# Reshaping a nanobody against a LytTR-type domain

How does a protein grip a surface where charged side chains sit right beside greasy ones? Our site, a strand and a neighbouring helix, mixes both with exposed backbone, and any polar group that gives up its water needs a new partner. The target is an HTH LytTR-type domain-containing protein from Spirosomataceae, and the binder is a 115-residue nanobody.

Here is the target: MHKLRKNEPNEIIYLKADSNYTIFEFTNGEKDISGFTLKHHQEKPELKGFLRVNRAYLLNPKYIDRIIKQDSTFDIRLSDGTKTKVSRRRLQTIIPRAEKYSLFG

And here is the starting binder: QVQLQESGGGLVQAGGSLRLSCAVSGITFSAARMYWYRQAPGKQRELVAIIKIDGSTDYADSAKGRFTISRDNTKNTVYLQMDNLKPEDTAVYYCNAFAKIIEYWGQGTQVTVSS

Backbone model:
Amino acid sequence: MHKLRKNEPNEIIYLKADSNYTIFEFTNGEKDISGFTLKHHQEKPELKGFLRVNRAYLLNPKYIDRIIKQDSTFDIRLSDGTKTKVSRRRLQTIIPRAEKYSLFG
Amino acid sequence: QVQLQESGGGLVQAGGSLRLSCAVSGITFSAARMYWYRQAPGKQRELVAIIKIDGSTDYADSAKGRFTISRDNTKNTVYLQMDNLKPEDTAVYYCNAFAKIIEYWGQGTQVTVSS
């Protein structure tokens, strides 16, 4: 079971669902594993502001680098190079949150 | 829906010229940074030229002095004038737009430079 350290949410790039477990990816390249589901973590107050972009990923918008549109699909690229799919429906919420941290404003 | 449509590619002899165009719809073109990339067979896609919102430009070393990027905001079109073409310029050339954190890609146009 993963337990959050103080001020740790700023160090989390994303949470990823893995069966009934959740993987945490940190800015320093470390990973942790939690025995709780992604939905469980999504509901925690310390992760308020993180964005659920699909069934597998809960992202820290601070680390969204860009959104890539190719044909009919959208990918989100994170600061560590990780890419994940995002639905058109969810983009309306994600774009303004990600723009807040954009370097190309 | 956003579309980037490249045109102007083709077969040209070394030393020749081509002008590529990319017509853009579905975004506010005047608020987009525009790029040309290229990808030769078996190589990574590489940046060729940038034209920013303010009209300022930058070029890869391989393109400097031979290629000119320009934009016409009244036609929502970006251009790449390619002069003194060399066989190593053979590649698929891609139009790319970046606006409001979203990156858009065109489908590419083939440029083939024969010796």
């Amino acid at each position: 079971m993963h337990k959050l350290r103080k001020n740790e949410p700023n160090e989390i790039i994303y949470l990823k669902a893995d069966s009934n477990y959740t993987i945490f990816e940190f800015t320093n390249g470390e990973k942790d594993i939690s025995g709780f589901t992604l939905k469980h973590h999504q509901e925690k107050p310390e992760l308020k502001g993180f964005l659920r972009v699909n069934r597998a990923y809960l992202l820290n918008p601070k680390y969204i680098d860009r959104i890539i549109k190719q044909d009919s699909t959208f990918d989100i690229r994170l600061s560590d190079g990780t890419k994940t799919k995002v639905s058109r429906r969810r983009l309306q919420t994600i774009i303004p949150r990600a723009e807040k941290y954009s370097l190309f404003g | 829906q956003v579309q980037l449509q490249e045109s102007g590619g083709g077969l040209v002899q070394a030393g020749g010229s081509l002008r590529l165009s990319c017509a853009v719809s579905g975004i506010t073109f005047s608020a987009a940074r525009m790029y040309w990339y290229r990808q030769a067979p078996g190589k990574q896609r590489e940046l060729v030229a940038i034209i920013k919102i303010d009209g300022s430009t930058d070029y890869a070393d391989s393109a400097k002095g031979r290629f000119t990027i320009s934009r016409d905001n009244t036609k929502n079109t970006v251009y790449l004038q390619m002069d003194n073409l060399k066989p190593e310029d053979t590649a698929v050339y891609y139009c790319n737009a970046f606006a409001k954190i979203i990156e858009y890609w065109g489908q590419g146009t083939q440029v083939t430079v024969s010796s």

Every structure and every effect I report is computed rather than measured. Numbering runs sequentially along each chain, not by an antibody scheme.

At the outset, the binder's CDR3 loop lies along the target strand from Arg66 to Lys69. Each candidate is made from the best design so far, the incumbent, and compared with it.

1. We begin in CDR3 with I101L+Y104V. Ile101 makes a backbone hydrogen bond to target Ile67 and rests against Ala98 and Glu99 on the helix, while Tyr104 lies on target Lys69. Given this pair, the model would expect greatly diminished binding. No reliable pose emerges. Perhaps leucine's different branching fits poorly, but we cannot separate the two substitutions.

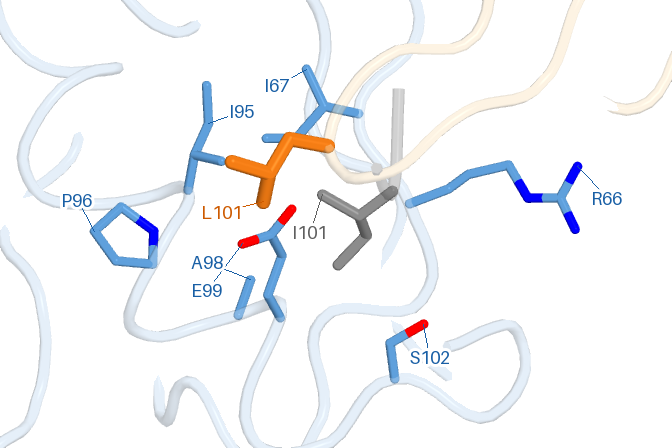
I101L is overlaid on the earlier pose near target Ile67, Ala98 and Glu99, with the old side chain gray, the new one orange and target residues blue. These views use one predicted model apiece and draw its polar contacts as dashes; the discussion ignores those that don't recur across predictions.

2. Next comes A99V+I101L. Binder Ala99 has no lasting contact, whereas Ile101 spans the target's strand and helix. This variant should bind far less tightly than the incumbent, and it cannot be placed with confidence. Leucine is common to both candidates, which makes it a suspect, though it is not tested alone.

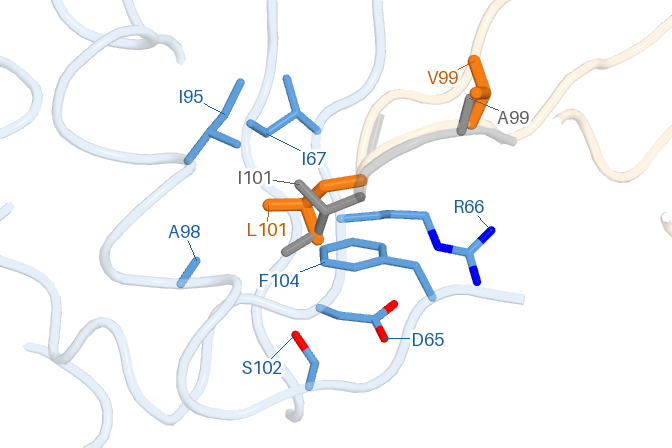
A99V+I101L is shown with target Arg66, Ile67 and Ala98.

3. Now consider I102Y+E103I. Ile102 nestles against target Ile67 and Ile95. Glu103 forms a salt bridge with target Arg66, touches Ile68, and pairs its backbone with Ile67 and Lys69. When both are replaced, contact with the target should weaken sharply. The pose becomes uncertain. Isoleucine cannot supply that salt bridge, and tyrosine may bring a hydroxyl into a greasy spot.

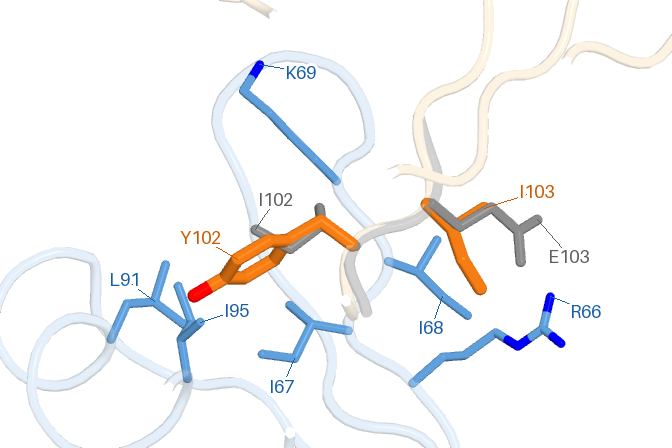
I102Y+E103I is overlaid on the earlier pose beside target Arg66, Ile67 and Ile95.

4. F98I+Y104V removes two CDR3 rings, Phe98 from against target Arg66 and Tyr104 from against target Lys69. The prediction: a much better binder, and our new incumbent. Both smaller residues keep their partners. Binder Val2 gains a backbone hydrogen bond to target Lys69 and Ile101 settles against target Ile67, although Gln107 loses its bond to target Asp71. Less bulk plausibly lets the binder sit closer, but neither substitution can claim sole credit.

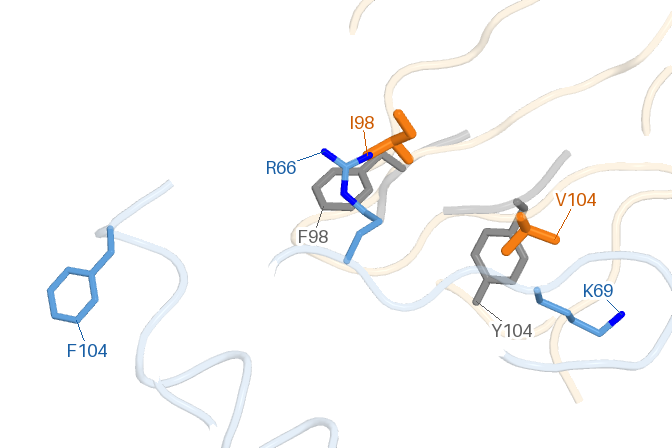
F98I+Y104V is shown with target Arg66, Lys69 and Phe104.

5. I98M puts a flexible chain where Ile98 meets target Arg66. For this variant, predicted binding deteriorates. Methionine still reaches the arginine, but binder Ile101 trades target Glu99 for Asp65. A compact, branched residue at 98 may hold the loop in a better position.

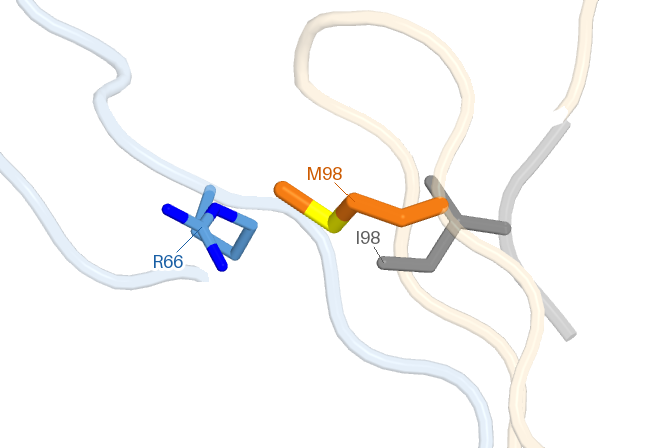
I98M appears beside target Arg66.

6. I98W offers the same target arginine an indole ring in place of isoleucine. Introducing it is predicted to lower affinity steeply, and no convincing complex results. Tryptophan can stack on arginine, but here there may be too little room.

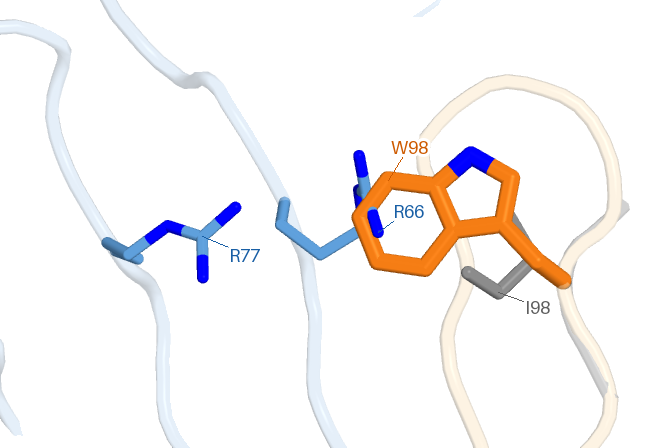
I98W is overlaid on the earlier pose near target Arg66 and Arg77.

7. In K100R+V104Y, we replace a lysine that only grazes target Glu99 and a valine resting on target Lys69. Given these changes, the model would expect diminished binding. Arg100 makes a salt bridge to that glutamate, and Tyr104 still meets the lysine. Yet binder Val2 and Trp105 both lose backbone hydrogen bonds to target Lys69, a cost that may outweigh the new charge pair.

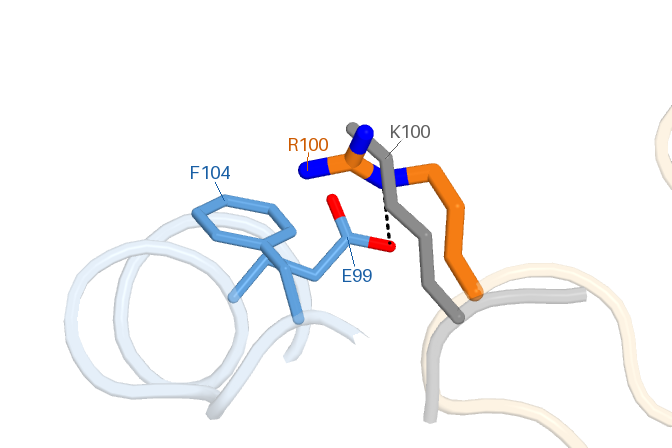
K100R is shown with target Glu99 and Phe104.

8. I98L+I102D alters the isoleucine against target Arg66 and the one against target Ile67 and Ile95. This variant should bind much less tightly than the incumbent. It finds no dependable pose. Burying aspartate against hydrocarbon is the likelier problem, although leucine may contribute.

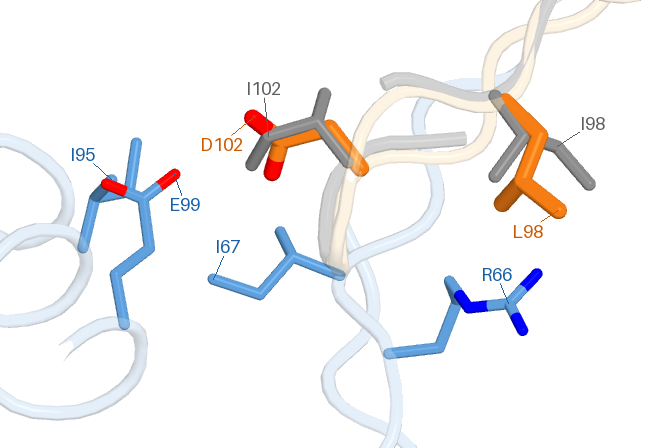
I98L+I102D is overlaid on the earlier pose near target Arg66, Ile67 and Ile95.

9. I102W changes only the residue touching target Ile67 and Ile95. When it is applied, contact should strengthen, and this candidate becomes the incumbent. Trp102 keeps both partners, reaches target Phe74 and Glu99, and hydrogen-bonds to the glutamate. Binder Ile101 exchanges target Ala98 for Arg66 and Gly105, while binder Ile98 and Val104 lose their packing. A broad nonpolar face carrying a hydrogen-bond donor seems to suit this mixed patch.

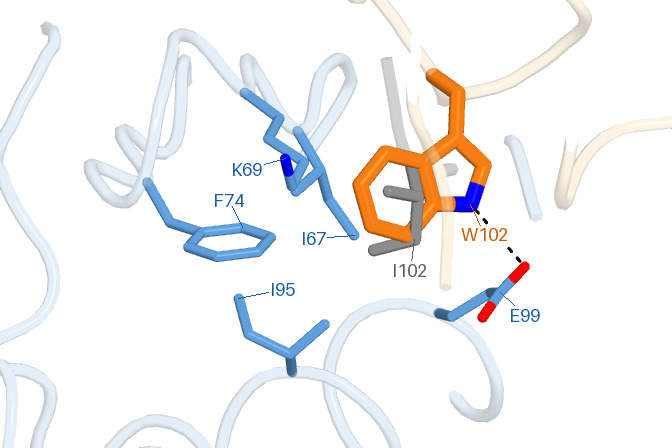
I102W appears among target Ile67, Phe74, Ile95 and Glu99.

10. K100G+W102I removes a lysine that now just brushes target Arg66 and Phe104, and restores isoleucine where tryptophan touches target Ile67, Phe74, Ile95 and Glu99. The prediction: a better binder, which we carry forward. Ile102 contacts target Ile67 and Glu99, and Gly100 skims target Ser102 and Leu103. Binder Ile101 gives up target Arg66 and Gly105, but Thr28 in CDR1 gains hydrogen bonds to target Glu99, and binder Val2 reaches target Phe74. This design differs from candidate 4 only by K100G, so glycine earns the gain over that design, probably by letting the helix approach.

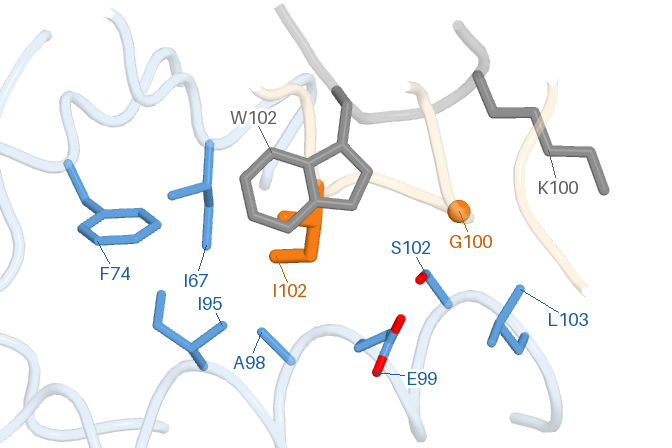
K100G+W102I is shown with target Ile67, Glu99, Ser102 and Leu103.

11. A31M+V104Y enlarges CDR1's Ala31, which touches target Leu103, and Val104, which touches target Lys69. For this variant, binding probably deteriorates badly. Met31 finds no stable partner. Tyr104 keeps the lysine, but binder Val2 loses its packing and Thr28 its backbone bond. As in candidate 7, tyrosine accompanies a loss at Val2, suggesting that it crowds this corner.

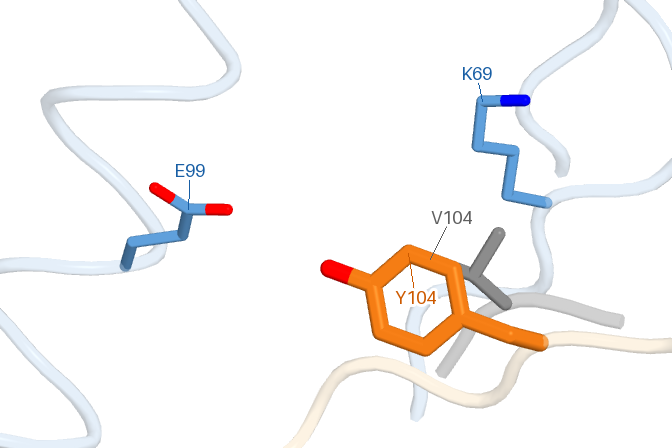
V104Y appears with target Lys69 and Glu99.

12. G100I adds a side chain where glycine lightly meets target Ser102 and Leu103. Introducing it is expected to lower affinity greatly. Binder Ile100 and Ile101 now lean on target Glu99, but Thr28 loses its hydrogen bonds to that residue, and Val2 leaves target Phe74. I infer that a side chain here props the surfaces apart.

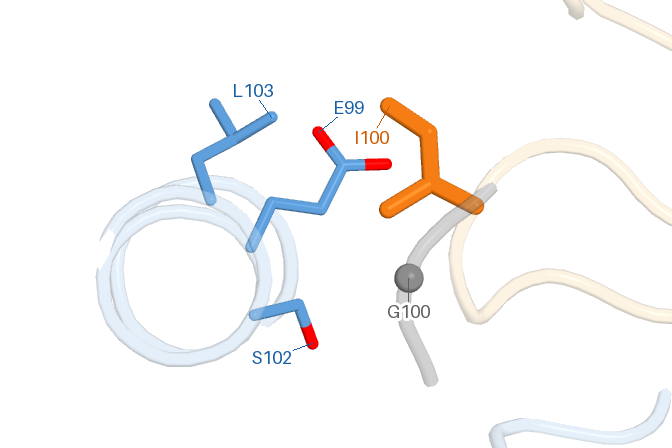
G100I is shown with target Glu99, Ser102 and Leu103.

13. Take T28N+I102S. Thr28 hydrogen-bonds to target Glu99, and Ile102 sits against target Ile67 and Glu99. Given both substitutions, the model would expect severely diminished binding, and it offers no trustworthy pose. Serine probably leaves the nonpolar patch uncovered, and asparagine may not reproduce threonine's bonding geometry.

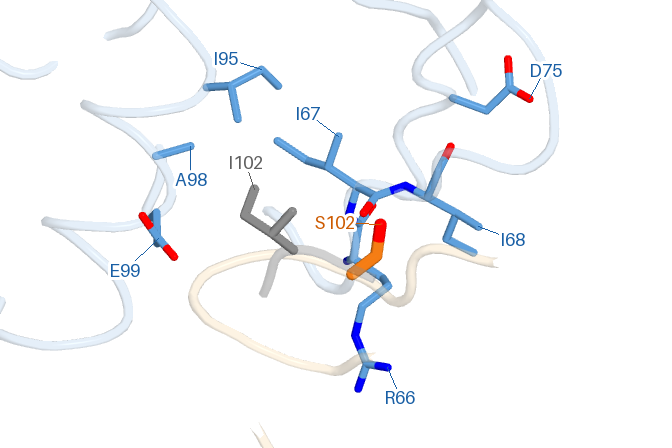
I102S is overlaid on the earlier pose near target Ile67, Ile95 and Glu99.

14. E103V+V104W replaces the glutamate paired with target Arg66 and the valine on target Lys69. This variant should bind far less tightly than the incumbent. Its placement is unresolved, so contacts cannot tell us whether the missing charge or the added bulk matters more.

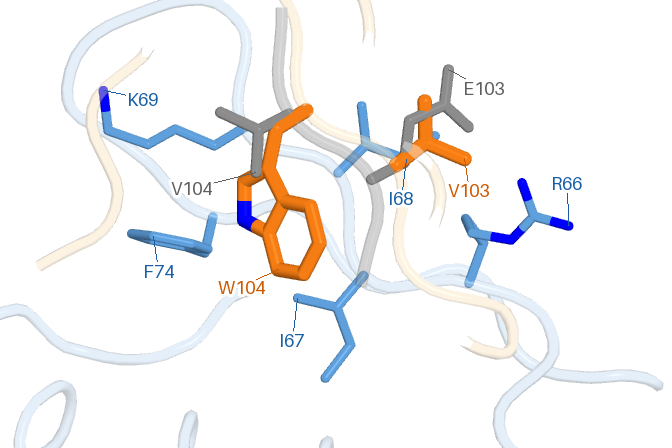
E103V+V104W is overlaid on the earlier pose beside target Arg66, Lys69 and Phe74.

15. Now we have I101E+E103R. Ile101 by this stage touches target Ile64, Ile67, Ala98 and Ser102, while Glu103 retains its salt bridge to target Arg66. When this pair is applied, contact should weaken drastically. No clear binding mode survives. The likely difficulties are a charge in a mostly nonpolar pocket and one arginine facing another.

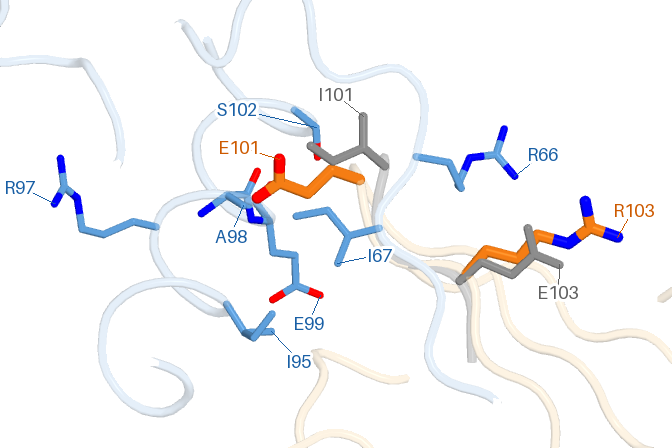
I101E+E103R is overlaid on the earlier pose near target Arg66, Ile67 and Ala98.

16. I27H+I101V changes a CDR1 residue that scarcely reaches target Glu99 and shortens the isoleucine between the target's strand and helix. The prediction: a much worse binder. His27 finds target Phe104. Val101 keeps the backbone bond to target Ile67, but rests against Asp65 instead of filling the pocket. Despite some new contacts elsewhere, binder Val2 loses its packing and Thr28 its backbone bond. Valine may be too short, though histidine could share the blame.

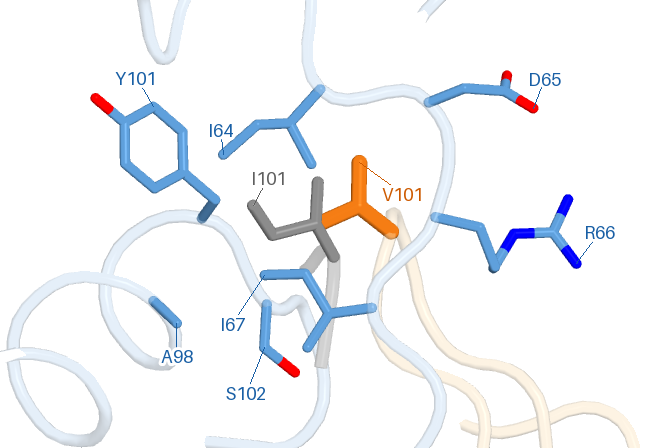
I101V appears among target Ile64, Asp65, Ile67 and Ala98.

17. G100T+I101V shortens the same pocket residue and replaces the glycine beside target Ser102 and Leu103. For this variant, binding probably deteriorates a great deal. Thr100 makes only glancing contacts. Val101 keeps its strand bond and touches target Ala98 and Glu99. Binder Thr28 and Val2 suffer the same losses as with G100I, again suggesting that position 100 has little room.

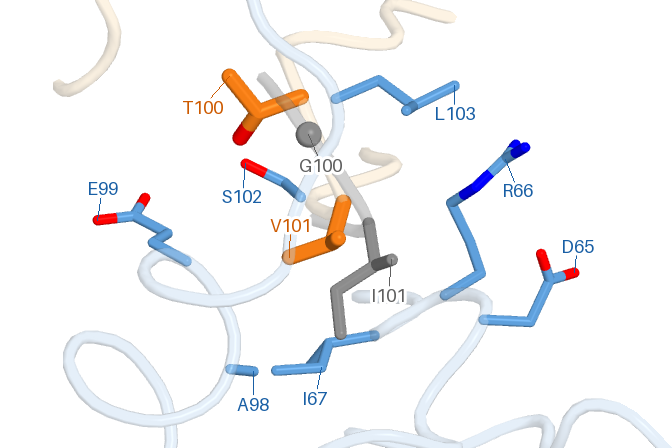
G100T+I101V is shown with target Ile67, Ala98, Glu99 and Ser102.

18. E103M+V104L revisits the glutamate against target Arg66 and Ile68 and the valine against target Lys69. Introducing the pair is predicted to lower affinity sharply, leaving no credible pose. Methionine has roughly glutamate's reach without its charge, which points toward the salt bridge, although leucine's effect is not isolated.

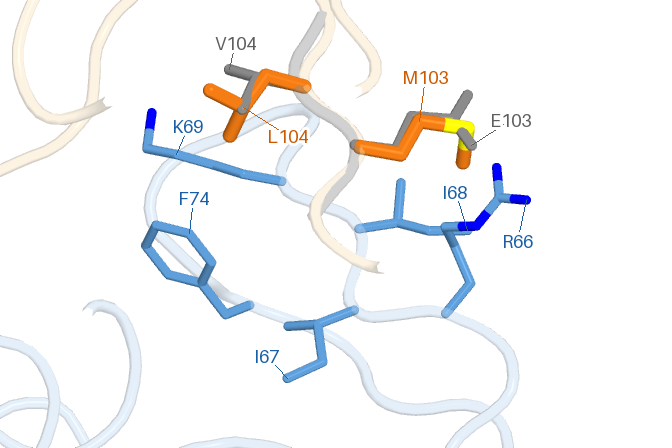
E103M+V104L is overlaid on the earlier pose beside target Arg66, Ile68 and Lys69.

19. I101R+I102R replaces both isoleucines that lie against target Ile67 and the helix. Given these substitutions, the model would expect greatly diminished binding. It cannot settle on a complex, plausibly because long, charged side chains are costly to bury here, even with target Glu99 nearby.

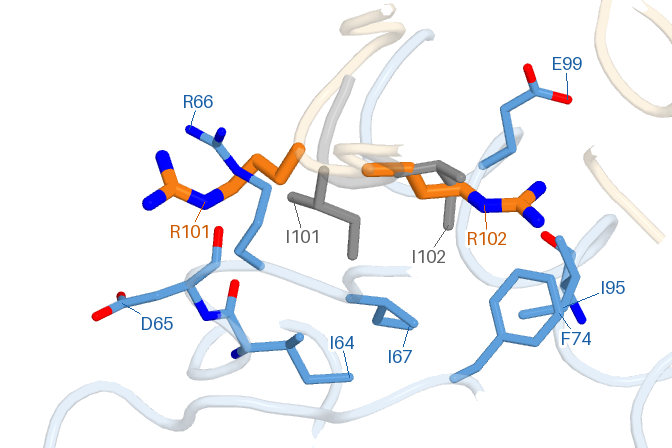
I101R+I102R is overlaid on the earlier pose near target Ile64, Ile67 and Glu99.

The best design overall is candidate 10, which carries F98I+K100G+Y104V. It is predicted to bind far better than the starting nanobody, with a confidently modelled interface.

Here is its sequence: QVQLQESGGGLVQAGGSLRLSCAVSGITFSAARMYWYRQAPGKQRELVAIIKIDGSTDYADSAKGRFTISRDNTKNTVYLQMDNLKPEDTAVYYCNAIAGIIEVWGQGTQVTVSS

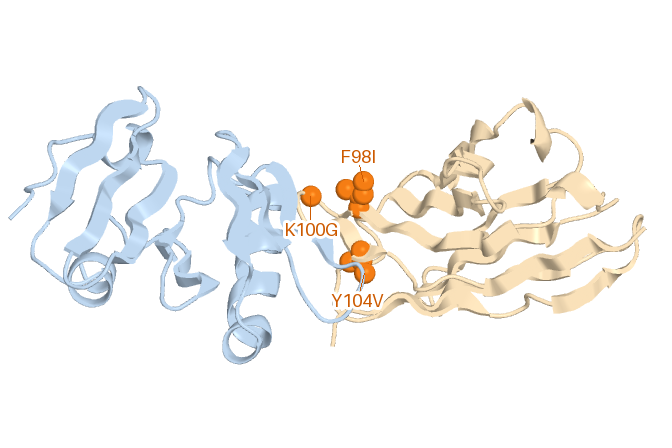
The whole final complex shows the target in pale blue and the binder in pale orange, with side chains that differ from the start as orange spheres.

So what does this target want? The predictions favor a binder that pairs its backbone with the target strand, through positions 101, 103 and 105, and anchors that pairing with side chains. They favor isoleucine at 101 between strand and helix, a hydrophobic residue such as isoleucine or tryptophan at 102, and glutamate at 103 facing target Arg66. The cases for 101 and 103 rest on contacts and paired substitutions.

Around this core, the predictions favor compact residues: isoleucine at 98, valine at 104, and glycine at 100, which appears to let binder Thr28 and Val2 reach target Glu99 and Phe74. They argue against charges at 101 or 102, a small polar residue at 102, losing the acid at 103, and bulk at 98, 100 or 104. On this surface, a new local contact seems worthwhile only if it outweighs what it disturbs elsewhere.